# Mutating a nanobody against a Xanthomonadales DUF2442 protein

The most distinctive residue of this site is a tryptophan on a β-strand, with a glycine before it and two acidic residues after it. It belongs to the target, a DUF2442 domain-containing protein from Xanthomonadales. Every structure and binding outcome here comes from computation rather than experiment.

Target sequence: MTALSAKAGGLETGMTRNQVIARLGPPTWAVLPSDTGDFKIPDSSISLMLAWKNAPCAPVVVDFDHSGKVIGWDEGRAVCGKDVELLRLELPGSRSCSQADRSRACGNQ

Starting nanobody (VHH): QVQLQESGGGLVQAGGSLRLSCAASGNIFGLNTYGWYRQAPGKERELVASITNIGRTDYADSVKGRFTISRDNAKNTVYLQMNSLKPEDTAVYYCAARRGSGYYYDLRTPDAYDYWGQGTQVTVSS

Numbering runs sequentially along each chain, not by an antibody scheme. Each mutation is made on the binder and compared with the working design, meaning the best so far.

## F29S

Phe29 sits in CDR1, and its contacts are unknown because the starting design has no reliable pose. F29S is a probable improvement in predicted binding and is carried forward. Ser29 only grazes target Trp73, so removing the bulky ring may matter more than anything serine adds.

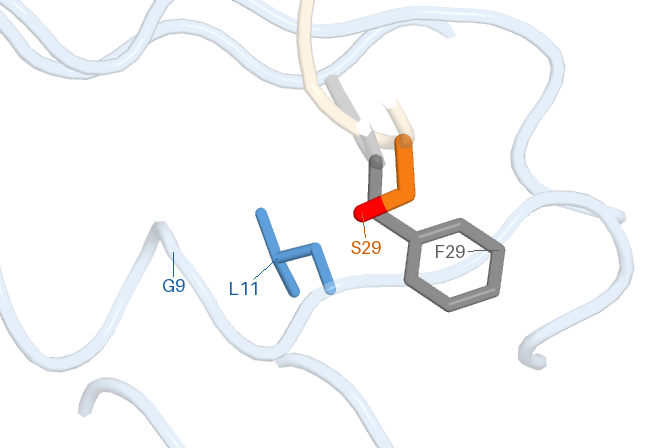
F29S near target Gly9 and Leu11, with the old side chain gray, the new one orange and target residues blue. Each close-up shows one of several predicted models, with close polar atoms joined by dashes; the description keeps to bonds found in a majority of the models.

## I54L

Ile54 in CDR2 rests against target Asp43 and Ile46. Modelling suggests that I54L greatly loosens binding relative to the working design. No convincing pose remains. Leucine is the same size, so isoleucine's branching near the backbone probably matters.

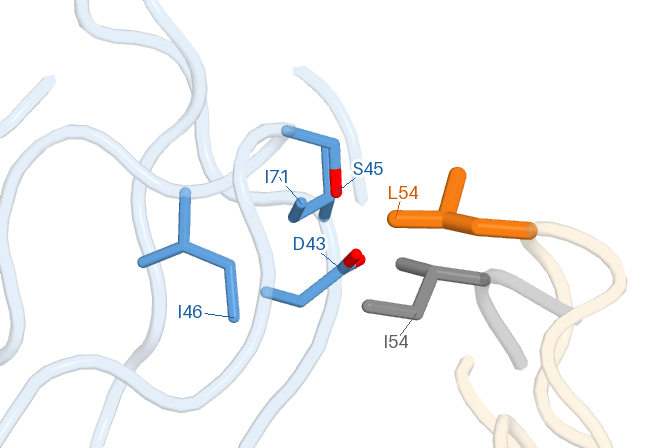
I54L with target Asp43, Ser45, Ile46 and Ile71.

## Y103P

Tyr103 in CDR3 lies against target Pro42, Ile46, Met49 and Asp63. For Y103P, the prediction is a large loss of affinity, with no dependable pose. Proline removes the aromatic ring and restricts the backbone, and either could be responsible.

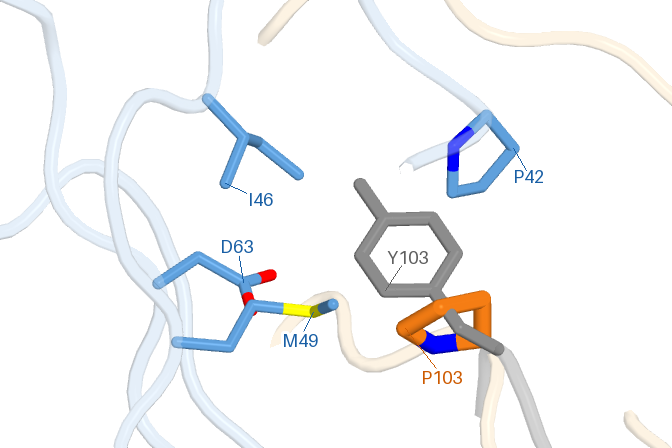
Y103P with target Pro42, Ile46, Met49 and Asp63.

## S29A

The binder's Ser29 makes only glancing contact with target Trp73. Following S29A, predicted binding is sharply reduced and the pose becomes uncertain. So faint a contact doesn't explain this, though the hydroxyl might help shape CDR1.

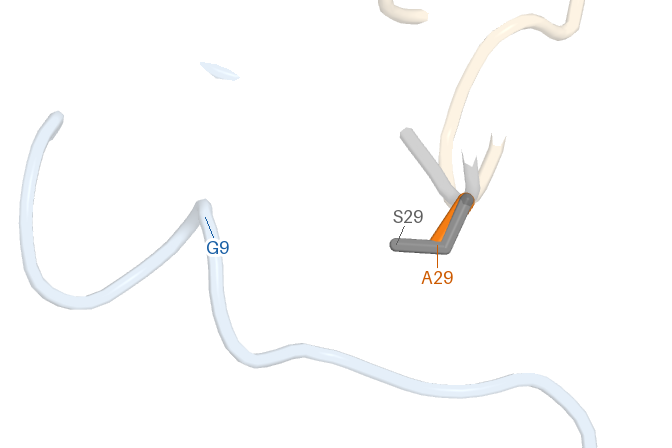
S29A near target Gly9.

## N53V

Asn53 in CDR2 hydrogen-bonds to the backbone of target Ile71. The N53V interaction is predicted to lose much of its strength, and the binder cannot be placed reliably. Valine's side chain cannot form that bond, which is the likely cause.

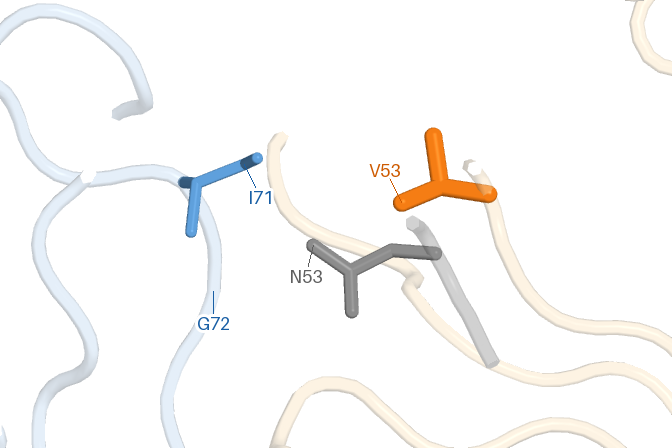
N53V with target Ile71 and Gly72.

## N32L

Asn32 in CDR1 hydrogen-bonds to the backbone of target Trp73. N32L is a probable improvement in modelled binding, and it joins F29S in the working design.

Leu32 nestles against target Gly72 and Trp73, suggesting that nonpolar contact serves better here than the hydrogen bond. CDR3 also adjusts: Tyr105 reaches target Val79, Arg99 loses a backbone hydrogen bond with target Glu75, and Tyr103 leaves target Met49.

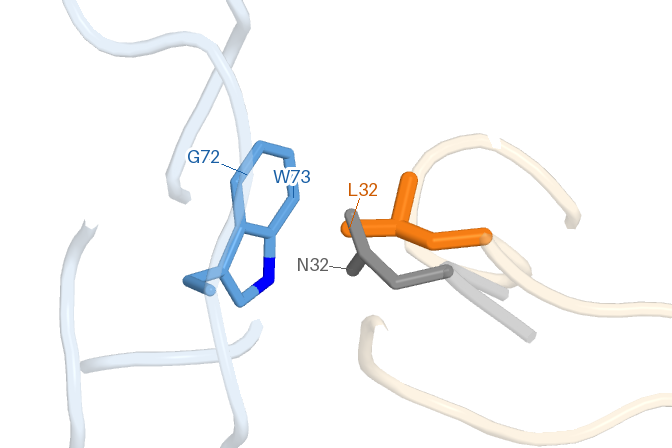
N32L with target Gly72 and Trp73.

## Y105W

Tyr105 in CDR3 leans on target Val79. The modelled complex suggests that Y105W loosens binding. Trp105 touches target Ala78 as well as Val79, but binder Ile54 loses target Ile71. Accommodating the larger ring may cost fit elsewhere.

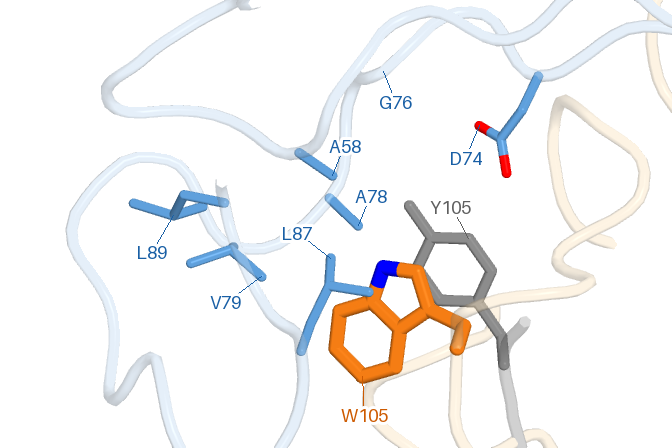
Y105W with target residues including Asp74, Ala78, Val79 and Leu87.

## R99W

Arg99 in CDR3 lies against target Glu75 and Arg77, forming a salt bridge with the first and facing a like charge in the second. For R99W, predicted affinity is about unchanged, so arginine stays.

Trp99 contacts target Ala8, Leu11, Trp73, Asp74 and Glu75. The backbone of binder Gly30 gains a hydrogen bond to target Trp73, and binder Tyr105 meets target Leu86. These gains may simply offset the lost salt bridge.

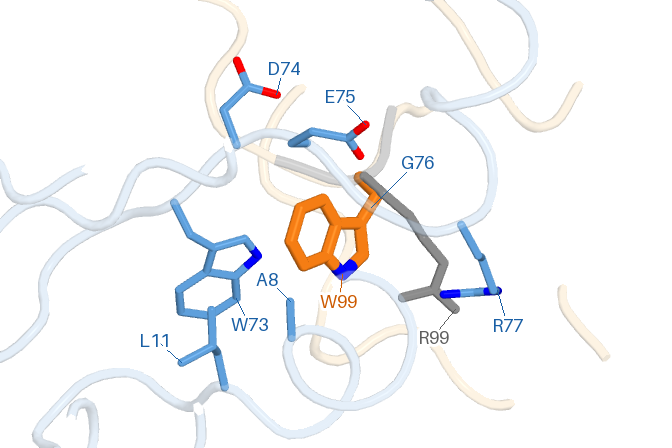
R99W with target residues including Leu11, Trp73, Glu75 and Arg77.

## G100W

Gly100 in CDR3 just brushes target Trp73 and Asp74. Following G100W, computed binding is greatly reduced, and no credible pose emerges. There is probably no room for an indole so close to the strand.

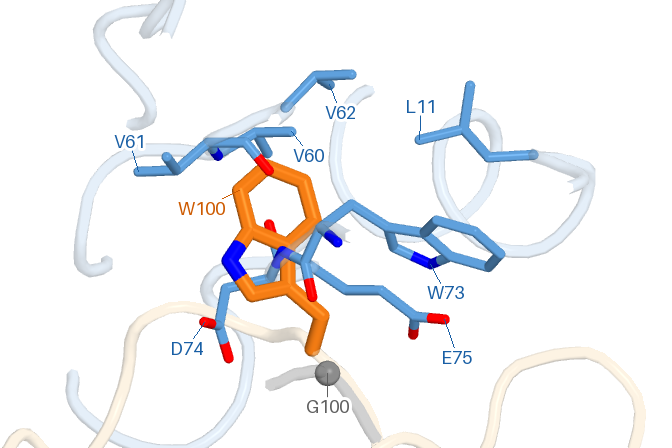
G100W laid onto the earlier design's pose, with target residues including Val61, Trp73 and Asp74.

## G100L

G100L puts a medium-sized aliphatic side chain at the same spot beside target Trp73 and Asp74. The predicted interaction is far weaker than the working design's, again without a settled pose. Leucine may also be too large, or the loop may need backbone angles that favor glycine.

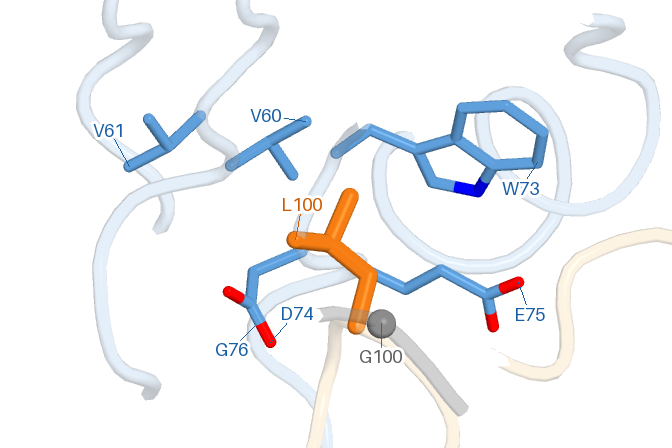
G100L laid onto the earlier design's pose, with target residues including Trp73, Asp74 and Glu75.

## Y103F

The binder's Tyr103 now touches target Pro42, Ile46 and Asp63, and Y103F removes only its hydroxyl. The result is a probable large improvement in predicted binding, and this becomes the working design.

Phe103 keeps target Ile46 and Asp63. Neighboring Tyr104 now presses against that aspartate and hydrogen-bonds to it, while binder Leu32 loses target Gly72. Dropping the hydroxyl plausibly lets the two rings settle so that the second supplies the polar contact.

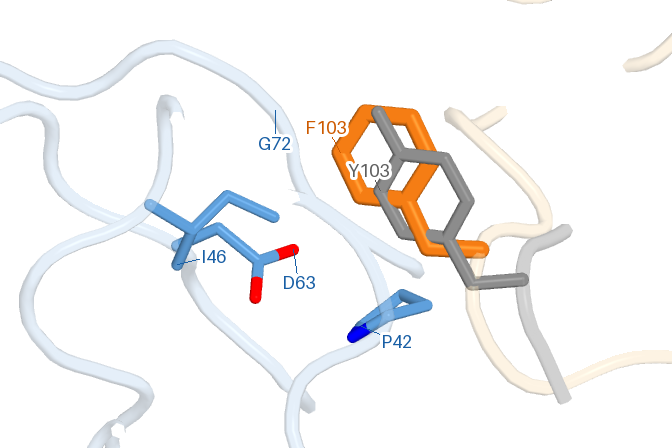
Y103F with target Pro42, Ile46, Asp63 and Gly72.

## G100D

G100D adds a short acidic side chain where binder Gly100 skims target Trp73 and Asp74. Modelling suggests much looser binding, with no trustworthy pose. Repulsion from target Asp74 and Glu75 could contribute, but uncharged replacements also fare badly, so crowding or backbone geometry is the simpler explanation.

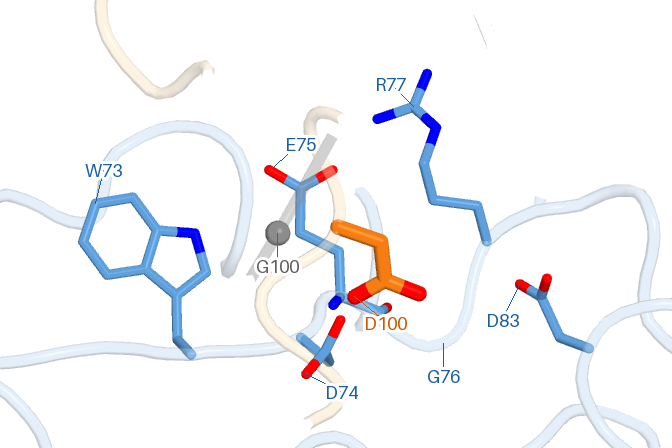
G100D laid onto the earlier design's pose, with target residues including Trp73, Asp74 and Glu75.

## D106Q

Asp106 in CDR3 forms a salt bridge with target Arg88 and a backbone-to-backbone hydrogen bond with target Leu86. For D106Q, the predicted outcome is a loss of affinity.

Gln106 finds no lasting partner, and binder Tyr104 loses target Pro42 and its hydrogen bond to target Asp63. The charge pair probably anchors this stretch of loop. New contacts from binder Leu32 to target Thr13, and from binder Arg99 to the backbone of target Gly9 and Leu11, apparently don't compensate.

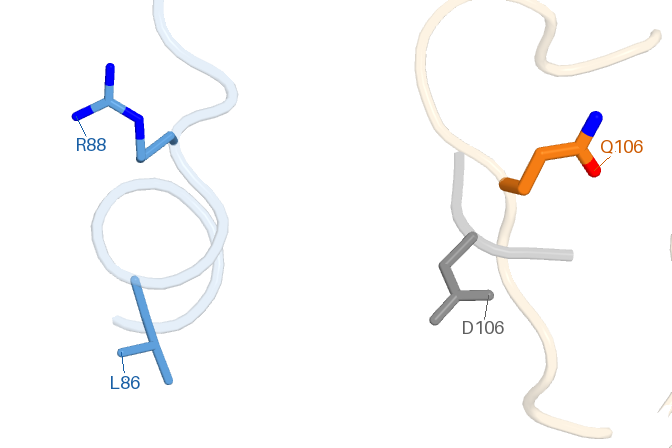
D106Q with target Leu86 and Arg88.

## F103S

The binder's Phe103 sits against target Ile46 and Asp63. Following F103S, predicted binding is greatly reduced. Ser103 hydrogen-bonds to target Asp63 and, through its backbone, to target Asp74, but binder Tyr104 loses target Pro42 and Asp63. The ring seems to provide both packing and support for its neighbor.

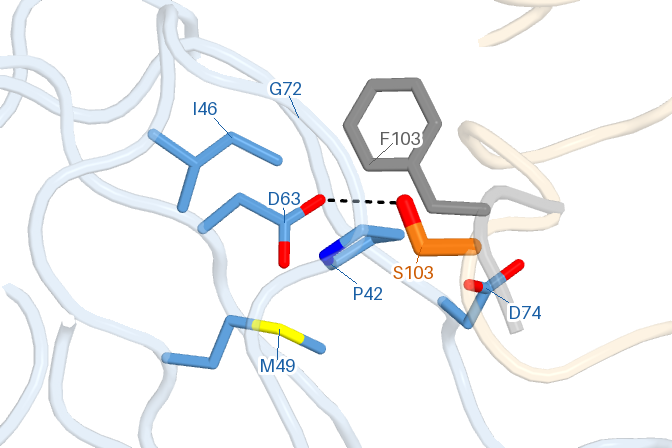
F103S with target residues including Ile46, Asp63 and Asp74.

## I54M

In the working design, Ile54 now contacts target Asp43 and Ile71. The I54M interaction is predicted to be far weaker. Met54 keeps only target Ile71, and although binder Phe103 gains target Pro42, binder Tyr104 loses its packing against target Asp63. A flexible, unbranched chain probably fills this space less well.

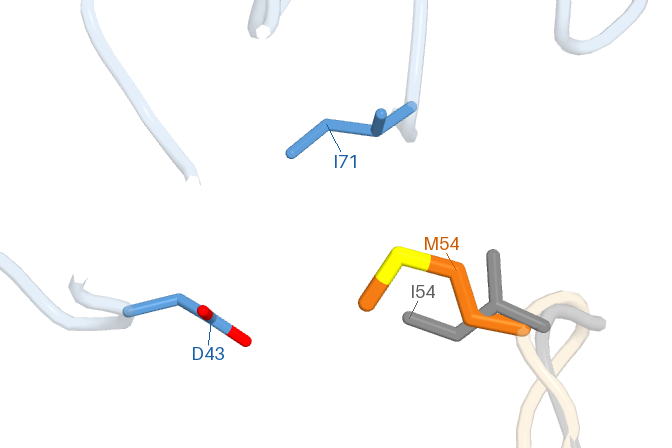
I54M with target Asp43 and Ile71, the old binder laid onto the new pose.

## I54F

I54F places an aromatic ring where binder Ile54 meets target Asp43 and Ile71. The result is a probable large impairment of modelled binding. The pose shifts, with Phe54 touching target Asp43 and Ile46. Despite some new contacts, binder Arg56 loses its salt bridge to target Asp43, and binder Phe103 leaves target Asp63. The ring likely pushes the binder out of position.

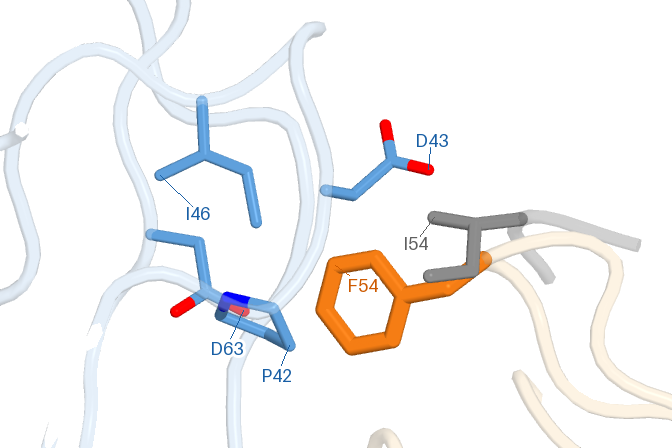
I54F with target Pro42, Asp43, Ile46 and Asp63, the old binder laid onto the new pose.

## G102E

Gly102 in CDR3 hydrogen-bonds through its backbone to target Asp74. Modelling suggests that G102E loosens binding severely, leaving no reliable pose. Glutamate brings both bulk and negative charge next to an aspartate, and either could be the problem.

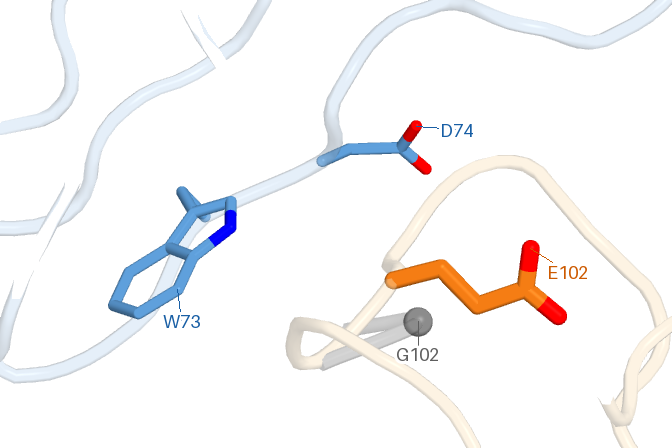
G102E with target Trp73 and Asp74.

## Y105K

The binder's Tyr105 now lies across target Asp74, Asp83, Leu86 and Leu87. For Y105K, the prediction is a loss of affinity.

Lys105 touches target Glu85 and forms a salt bridge with target Asp83, while binder Asp114 pairs with target Arg77. However, position 105 leaves both leucines, and binder Ile54 loses target Asp43. The new charge pairs seem to be worth less than the lost packing.

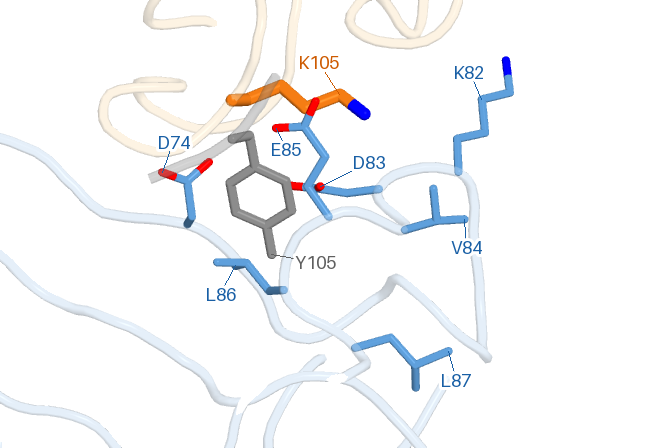
Y105K with target residues including Asp83, Glu85, Leu86 and Leu87.

## R98A

Arg98 in CDR3 forms a salt bridge with target Asp74. Following R98A, predicted binding is sharply reduced. Ala98 makes no stable contact and the pose moves, breaking the bridge between binder Arg99 and target Glu75 and rearranging the aromatic contacts. Arg98 probably helps position the whole loop.

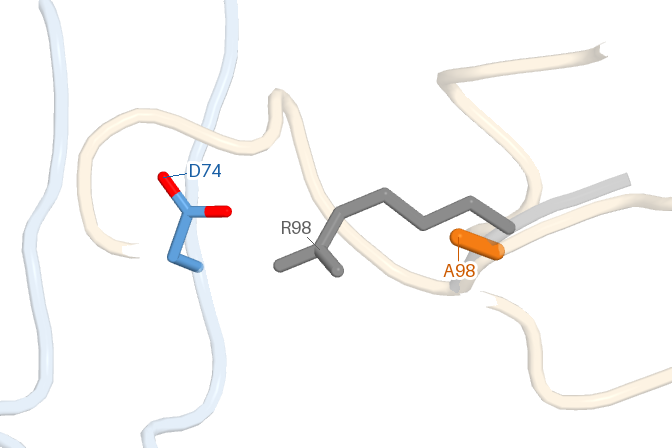
R98A with target Asp74.

## The final design

The best design carries F29S, N32L and Y103F. It is predicted to bind far better than the start, and its interface is modelled with confidence.

Final sequence: QVQLQESGGGLVQAGGSLRLSCAASGNISGLLTYGWYRQAPGKERELVASITNIGRTDYADSVKGRFTISRDNAKNTVYLQMNSLKPEDTAVYYCAARRGSGFYYDLRTPDAYDYWGQGTQVTVSS

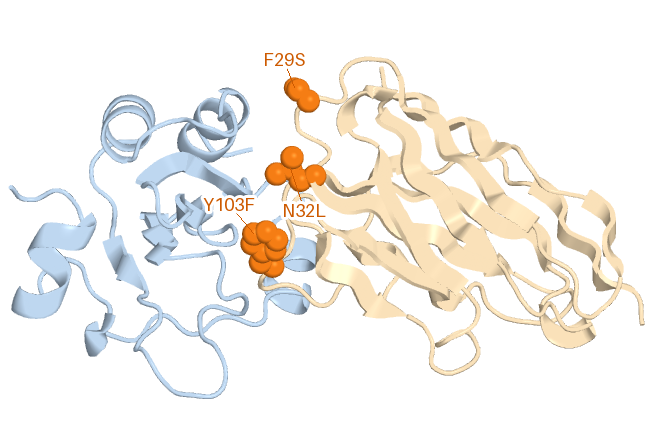
The final complex, with the target pale blue, the binder pale orange and the side chains that differ from the start as orange spheres.

## What this target wants from a binder

The predictions favor a close fit along the target strand from Ile71 to Asp74. Binder Asn53 and Ser101 hydrogen-bond to its backbone, Leu32 covers its tryptophan, and glycine is preferred at binder positions 100 and 102 over every replacement tried. Serine does best at position 29, for reasons the contacts leave unclear.

They also favor specific shapes for packing: isoleucine at binder position 54, phenylalanine at 103 and tyrosine at 105. Binder Tyr104, never mutated, spans target Pro42, Met49, Val61 and Leu89 and hydrogen-bonds to Asp63.

Complementary charges complete the modelled interface. Binder Arg56, Arg98 and Arg99 pair with target Asp43, Asp74 and Glu75, respectively, and binder Asp106 pairs with target Arg88. Of those tested, Arg98 appears most important, while position 99 also tolerates tryptophan.

The predictions argue against adding side chains at 100 or 102, reshaping 54, removing the hydrogen bond at 53 or the ring at 103, and neutralizing 98 or 106. Judge any new hydrogen bond or salt bridge against the packing it displaces.